Scientist: An arginine on a loop of our target, a DUF2778 domain-containing protein from Enterobacterales, meets both a binding loop and the framework of this antibody Fv. Numbering runs sequentially along each chain.

The target is: MAHWTYRQSTGELFRDNKFIERGYSGVLTNKNNPDREQVRGMGPIPRGTWKIGSTGTGNGPLTITLIHIRGNSYARDMSTFRMHGEKRHGTPGFASAGCIIMGPRTRLLVSNDHGALLEVIR

The starting design is: VH: QVQLVESGGGVVQPGRSLRLSCAASGFTLSDSFMHWVRQAPGKGLEWVAVIYGLSNKKSYIESVKGRFTISRDNSKNTLYLQMNSLRVEDTAVYYCALTTFEDPGSIENWGQGTLVTVSS VL: DVVMTQSPLSLAVTLGQPASISCRSTQSLDDYDDGDPVNWFQQRPGQSPRRLIYKVSERDSGVPDRFSGSESGTDFTLKISRVEAEDVGLYYCMQGSQSPKTFGQGTKVEIK

Here is the predicted structure of the unmutated complex.
Amino acid sequence: MAHWTYRQSTGELFRDNKFIERGYSGVLTNKNNPDREQVRGMGPIPRGTWKIGSTGTGNGPLTITLIHIRGNSYARDMSTFRMHGEKRHGTPGFASAGCIIMGPRTRLLVSNDHGALLEVIR
Amino acid sequence: QVQLVESGGGVVQPGRSLRLSCAASGFTLSDSFMHWVRQAPGKGLEWVAVIYGLSNKKSYIESVKGRFTISRDNSKNTLYLQMNSLRVEDTAVYYCALTTFEDPGSIENWGQGTLVTVSS
Amino acid sequence: DVVMTQSPLSLAVTLGQPASISCRSTQSLDDYDDGDPVNWFQQRPGQSPRRLIYKVSERDSGVPDRFSGSESGTDFTLKISRVEAEDVGLYYCMQGSQSPKTFGQGTKVEIK
């Protein structure tokens, strides 16, 4: 089973220590800022252990649910975190209130590892 | 050059089964989303089923759930639709269709179609 | 399921004149789909569908520039600036942002 890692500070995603893509999580000055992970609705996905869940279409094609396993929740709703695509309208880079934004090729690869762990690190 | 060629259509009685095939070339089947879309005679297009790339995740319209199974054989670059418990309302031309992961909201390529007629 | 409603369902056009086909969705399509909520397809008589327009307004390879697509809210429009004889056939919009993908009812374009 693959082991995934997302680095908050760079937006980099790795599969078994192999670099896959640079995306982002969070918005405005909170985007990719580990020191802002506590900020509900704006900060990046909090550090901790997550699991790759089911794939659906809630935020467009290849929307992947991320299941919180361990780590500080900061009173954020941990059931709302997903990996999904960019917004169609507006400036690129503004699609996340905490979800991980990645391109469709990356989301396809992640979706193939349903049940694998995703470690979010600083 | 992408090519999609459907086969396996024919005339069958209600309650019987058919298996449709779609031979694909010009791309790697595992790197794409493959669909079946149908068109009843004189009617519009209706999306039926999809199989996602490497995940083998499948989705169907409600009217075919439990009766139809989409599958693929990556070694033969072939998509299948197993249609069981066929009904008269399943009568249609069935198209194999392709979505690349670069544009998952689209359907980029279509086959020529194969006719399935369900009648007593 | 998202319902896509096309209007008109039949359109008779004089050669060289413009044609316009609209498609309305029952819900917003545009937030999170990597930029492609609506496609338009052409089905010439006796043929399979062919993609004309993707990402609302982008012409597919080999599609003449007389075809264009646009949007306004939940309304989507396909325009043919000057209809030619080869444009006869059925036209479908499709939303692809939500499962299941759904098509409009189709618009038959004919020459008067």
């Amino acid at each position: 089973m693959a082991h995934w890692t997302y680095r908050q500070s760079t937006g980099e995603l790795f599969r078994d220590n192999k670099f896959i893509e640079r995306g982002y999580s969070g918005v405005l000055t909170n985007k990719n800022n580990p020191d802002r992970e506590q900020v509900r609705g704006m900060g990046p996905i909090p550090r901790g252990t997550w699991k790759i869940g089911s794939t659906g279409t809630g935020n467009g094609p290849l929307t992947i649910t991320l299941i919180h396993i361990r780590g500080n929740s900061y009173a954020r709703d941990m059931s709302t975190f997903r990996m999904h695509g960019e917004k169609r309208h507006g400036t690129p880079g503004f699609a996340s209130a905490g979800c991980i934004i990645m391109g469709p090729r990356t989301r396809l690869l992640v979706s193939n590892d349903h049940g694998a762990l995703l470690e979010v690190i600083r | 050059q992408v090519q999609l060629v459907e086969s396996g259509g024919g005339v069958v009685q209600p309650g019987r089964s058919l298996r449709l095939s779609c031979a694909a070339s010009g791309f790697t089947l595992s790197d794409s989303f493959m669909h079946w879309v149908r068109q009843a005679p004189g009617k519009g297009l209706e999306w039926v089923a999809v199989i996602y790339g490497l995940s083998n995740k499948k989705s169907y319209i409600e009217s075919v759930k439990g009766r139809f199974t989409i599958s693929r054989d990556n070694s033969k670059n072939t998509l299948y639709l197993q249609m069981n418990s066929l009904r008269v309302e399943d009568t249609a031309v069935y198209y194999c269709a392709l979505t690349t992961f670069e544009d998952p909201g689209s359907i980029e390529n279509w086959g020529q179609g194969t006719l399935v007629t369900v009648s007593s | 399921d998202v319902v896509m409603t096309q209007s008109p369902l039949s359109l008779a056009v004089t050669l060289g004149q413009p044609a316009s086909i609209s498609c309305r969705s029952t819900q917003s399509l545009d937030d999170y789909d990597d930029g492609d909520p609506v496609n338009w397809f052409q089905q010439r008589p006796g043929q399979s569908p062919r993609r004309l327009i993707y990402k609302v307004s982008e012409r597919d390879s080999g599609v003449p520039d007389r075809f264009s697509g646009s949007e306004s809210g939940t309304d989507f429009t396909l325009k043919i600036s000057r209809v030619e004889a080869e444009d006869v056939g059925l036209y479908y919009c499709m939303q692809g942002s939500q499962s299941p993908k759904t098509f409009g009812q189709g618009t038959k374009v004919e020459i008067k």

Colleague: All the structures and binding outcomes we discuss are computed, not measured. That arginine is target R88.

Scientist: Light-chain P37, in CDR-L1, rests against it. What does P37S do?

Colleague: It is predicted to weaken binding, so proline stays. No reliable pose emerges, but the rigid ring may help shape the loop beside target R88.

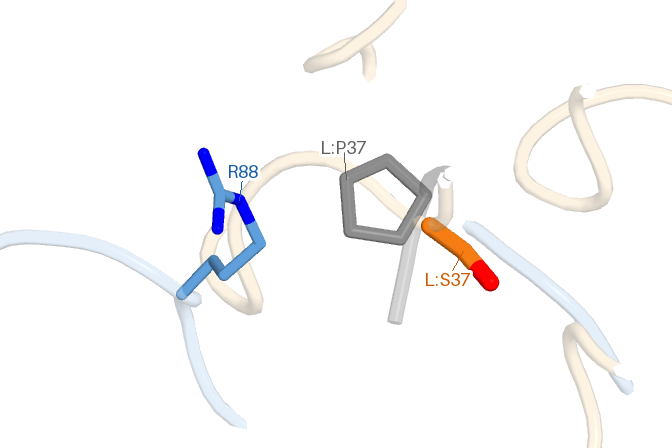
Light-chain P37S is overlaid on the earlier pose near target R88, with the old side chain gray, the new orange and the target blue. Dashes in these pictures mark polar contacts in a single prediction; the text follows the consensus of the predictions, so the two can differ.

Scientist: Nearby light-chain G35 only grazes target R88. What about G35E?

Colleague: That design is predicted to bind worse, and its placement is uncertain. Despite the complementary charge, the loop may need glycine's flexibility or small size.

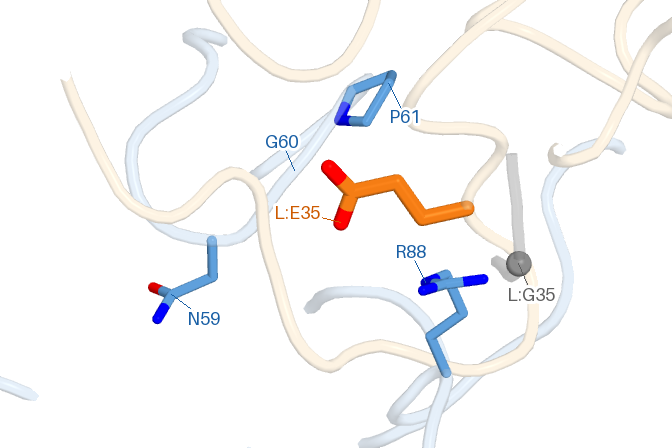
Light-chain G35E is overlaid on the earlier pose near target N59, G60, P61 and R88.

Scientist: Heavy-chain P104, in CDR-H3, lies against target P61 and P104. How does P104L fare?

Colleague: It is predicted to bind better and becomes the running best. Leucine contacts target P61 and L62, and probably fills this hydrophobic patch better. Elsewhere, heavy-chain F101 gains contact with target P104, while heavy-chain S55 and K57 lose hydrogen bonds.

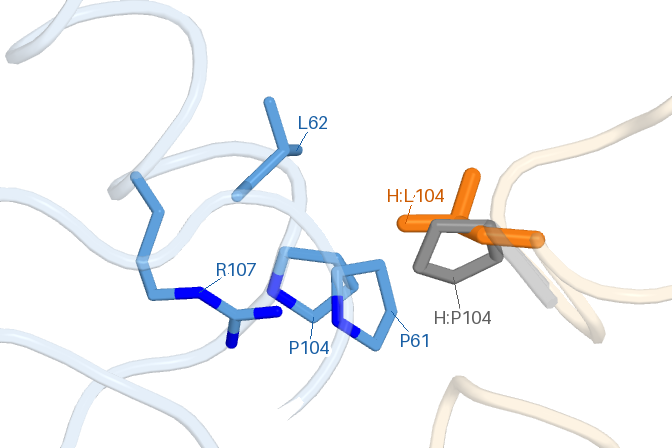
Heavy-chain P104L is shown with target P61, L62, P104 and R107.

Scientist: Light-chain Y32 now hydrogen-bonds to target N59 and lies against it, G60, E86 and K87. And Y32D?

Colleague: It is inferior by the score, with no dependable pose. Aspartate presumably cannot span these target loops as the aromatic ring does.

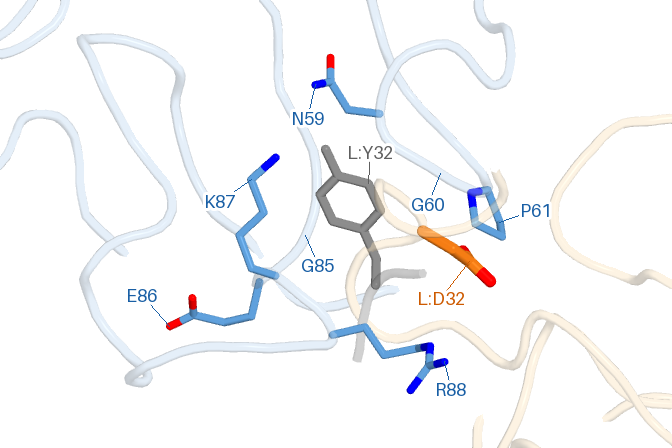
Light-chain Y32D is shown with target N59, G60, E86 and K87.

Scientist: Heavy-chain L54, in CDR-H2, hydrogen-bonds through its backbone to target N112. What happens with L54V?

Colleague: It is expected to be a weaker binder, so leucine stays. Valine touches target L108 instead, and losing the bond to N112 may outweigh that gain.

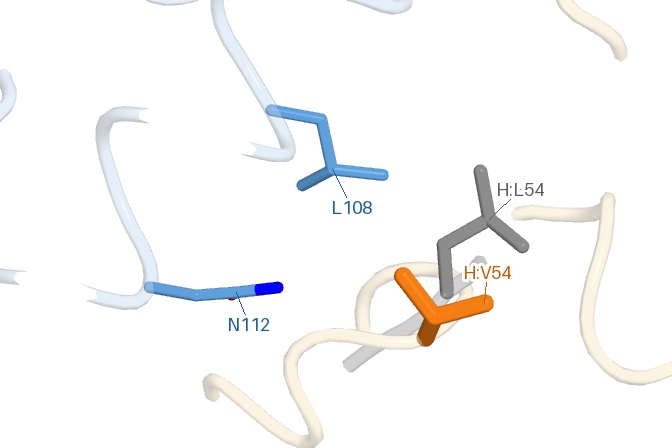
Heavy-chain L54V is shown with target L108 and N112.

Scientist: Heavy-chain L104 covers target P61 and L62. What does L104N do?

Colleague: It is predicted to weaken binding greatly. No convincing pose results, but a polar amide probably suits that greasy surface poorly.

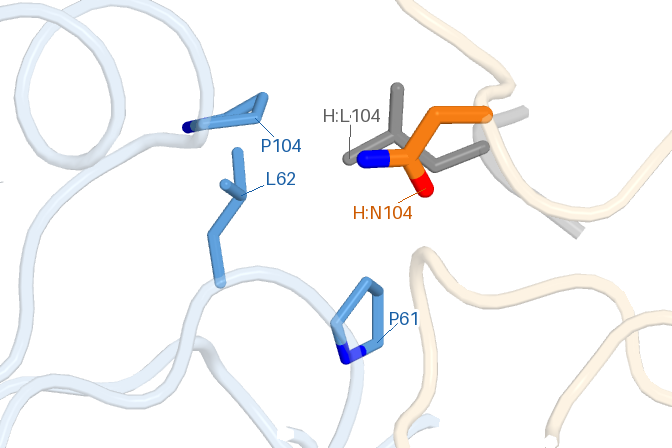
Heavy-chain L104N is overlaid on the earlier pose near target P61, L62 and P104.

Scientist: Heavy-chain F101 sits on target helix residues P104, R105 and L108, while light-chain Y32 spans the target's N59 and K87 loops. What about F101N with Y32D?

Colleague: The pair is far inferior by the score and cannot be placed reliably. Y32D alone costs less, suggesting that losing the hydrophobic helix contact adds harm.

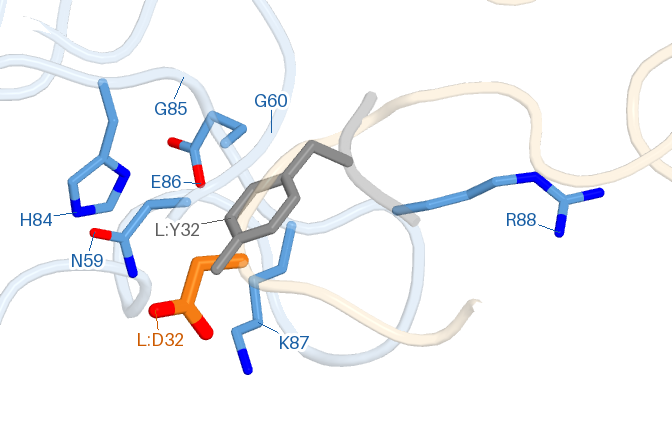
Light-chain Y32D is overlaid on the earlier pose near target N59, G60, E86 and K87.

Scientist: Heavy-chain K57, in CDR-H2, just brushes target T55 and S111. And K57N?

Colleague: It is predicted to be neutral, so the running best keeps lysine. Asparagine hydrogen-bonds to target S111, while light-chain K55 loses its backbone bond to target R88. These changes may offset each other, or both may matter little.

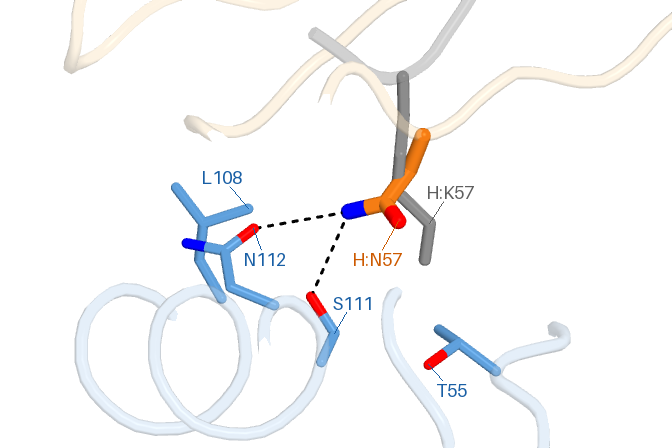
Heavy-chain K57N is shown with target T55, L108, S111 and N112.

Scientist: Light-chain D33 touches target E86, and their backbones share a hydrogen bond. What does D33E change?

Colleague: Predicted binding is about the same, and aspartate stays. Glutamate keeps those contacts, plausibly because a backbone bond depends little on side-chain length. The light-chain K55 bond again disappears.

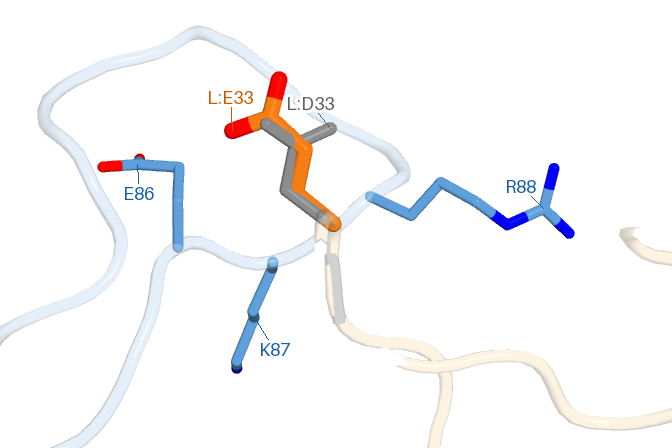
Light-chain D33E is shown with target E86, K87 and R88.

Scientist: Back at light-chain Y32, against target N59, G60, E86 and K87, how does Y32E fare?

Colleague: It is expected to be a much weaker binder, without a trustworthy pose. Both acidic replacements remove the ring and may be repelled by target E86, though the contacts don't explain why glutamate fares worse.

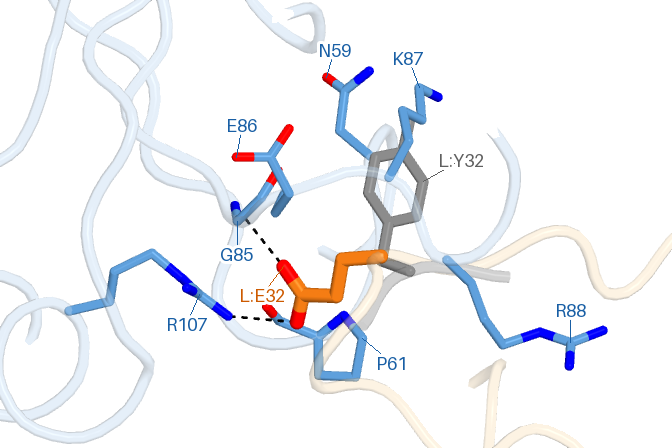
Light-chain Y32E is shown with target N59, P61, E86 and K87.

Scientist: What about heavy-chain F101S, where the ring meets target P104, R105 and L108?

Colleague: That substitution is predicted to be strongly deleterious. Its contacts are unresolved, but serine is probably too small and polar to cover this helix face.

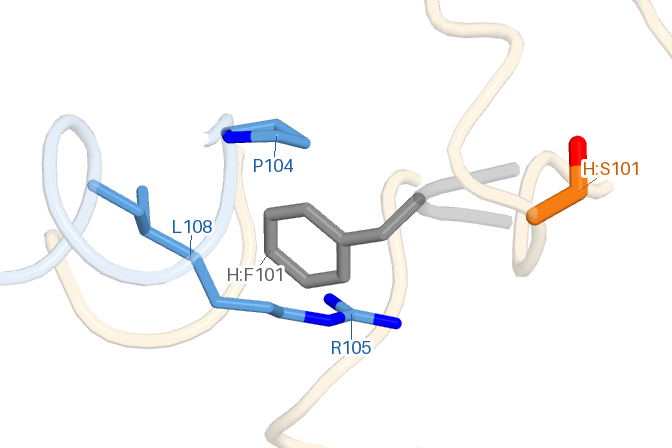
Heavy-chain F101S is shown with target P104, R105 and L108.

Scientist: Heavy-chain L104 contacts target P61 and L62, and light-chain K55, in CDR-L2, bonds through its backbone to target R88. What if L104F and K55R come together?

Colleague: The design is predicted to bind far worse and has no settled pose. Phenylalanine might crowd the patch, but neither substitution is tried alone, so the cause stays open.

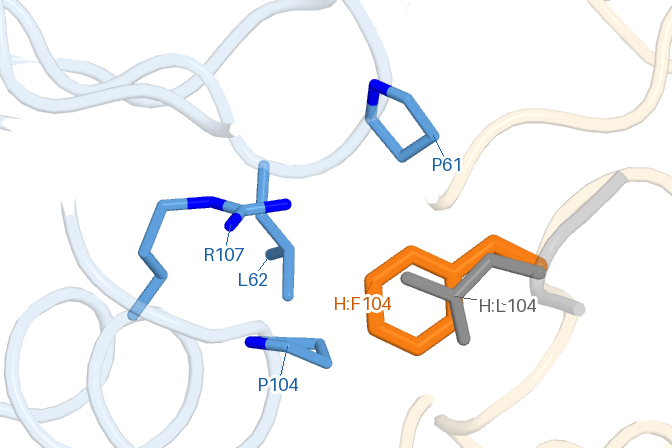
Heavy-chain L104F is shown with target P61, L62, P104 and R107.

Scientist: And heavy-chain F101S with L104H, changing the contacts with both the target helix and its P61 and L62 patch?

Colleague: This is far inferior by the score, with no credible placement. F101S alone could account for that, so histidine's effect is unclear.

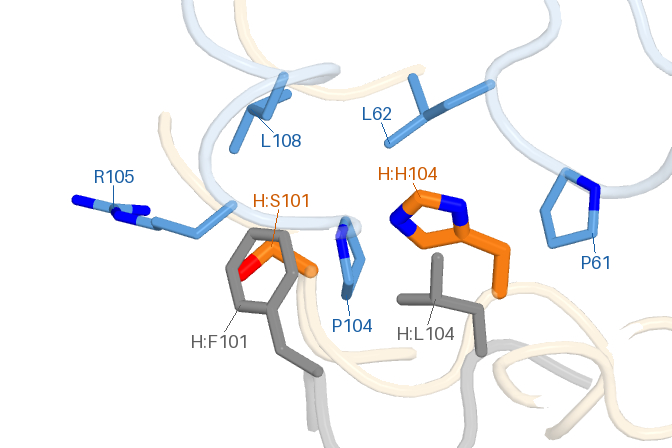
Heavy-chain F101S and L104H are shown with target P61, L62, P104, R105 and L108.

Scientist: Heavy-chain F101 still faces target P104, R105 and L108. What does F101V do?

Colleague: It is predicted to strengthen binding and joins the running best. Valine keeps those contacts. Heavy-chain E102 gains a salt bridge to target R105, heavy-chain L104 reaches target P104, and light-chain Y32 reaches target H84, although light-chain D31 and K55 lose contacts with target R88. Unlike serine or asparagine, valine stays hydrophobic, and its compactness may let its neighbors approach.

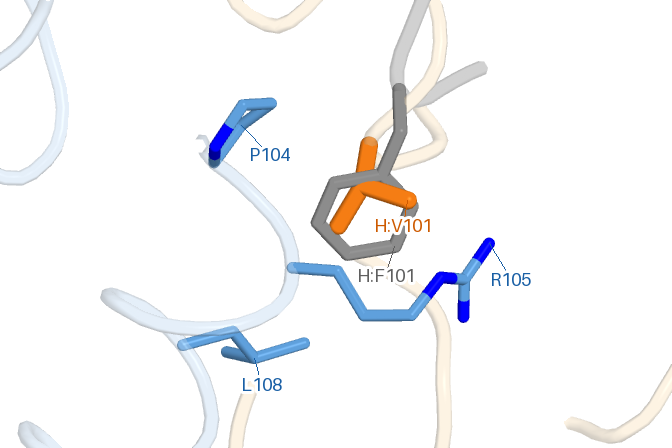
Heavy-chain F101V is shown with target P104, R105 and L108.

Scientist: Light-chain L29 has no consistent target contact, and light-chain D31 shares a backbone hydrogen bond with target R88. What about L29Y with D31E?

Colleague: Together they are predicted to be beneficial, and both are kept. Tyrosine only skims target R88, and glutamate skims target K87, while light-chain Q98 gains a hydrogen bond to the backbone of target T57. The light chain may settle differently, but such faint direct contacts explain little, and neither substitution can be credited alone.

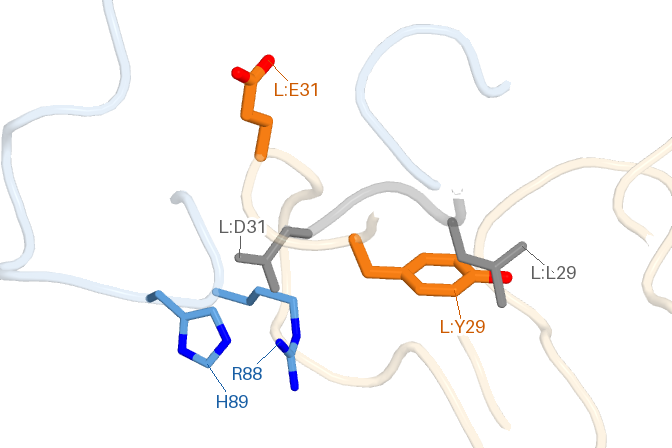
Light-chain L29Y and D31E are shown with target R88 and H89.

Scientist: Which design is best overall?

Colleague: The one carrying heavy-chain F101V and P104L with light-chain L29Y and D31E. It is predicted to bind far better than the start, with moderate confidence in its modelled interface.

Its sequence is: VH: QVQLVESGGGVVQPGRSLRLSCAASGFTLSDSFMHWVRQAPGKGLEWVAVIYGLSNKKSYIESVKGRFTISRDNSKNTLYLQMNSLRVEDTAVYYCALTTVEDLGSIENWGQGTLVTVSS VL: DVVMTQSPLSLAVTLGQPASISCRSTQSYDEYDDGDPVNWFQQRPGQSPRRLIYKVSERDSGVPDRFSGSESGTDFTLKISRVEAEDVGLYYCMQGSQSPKTFGQGTKVEIK

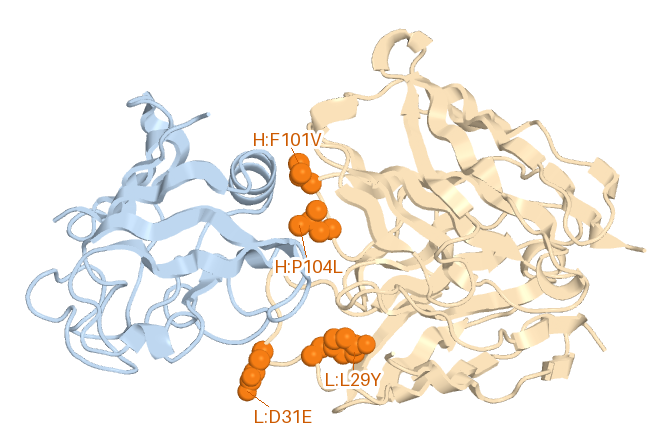
The final complex shows the target in pale blue and the binder in pale orange, with substituted side chains as orange spheres.

Scientist: So what does this target want from a binder?

Colleague: The predictions favor aliphatic side chains in CDR-H3: heavy-chain V101 on target P104, R105 and L108, and heavy-chain L104 on target P61, L62 and P104. Around them, acidic residues pair with the target's arginines: heavy-chain D31 and E102 with R105, light-chain D34 with R107, and light-chain E71 with R88, though no substitution tests those pairs.

They also favor keeping heavy-chain L54, light-chain G35 and P37, and the light-chain Y29 and E31 pair. Light-chain Y32 is preferred over acidic replacements, although it is not among the final design's clear contacts. They disfavor small polar residues at heavy-chain 101, asparagine at heavy-chain 104, and adding negative charge to CDR-L1 merely because a target arginine is near.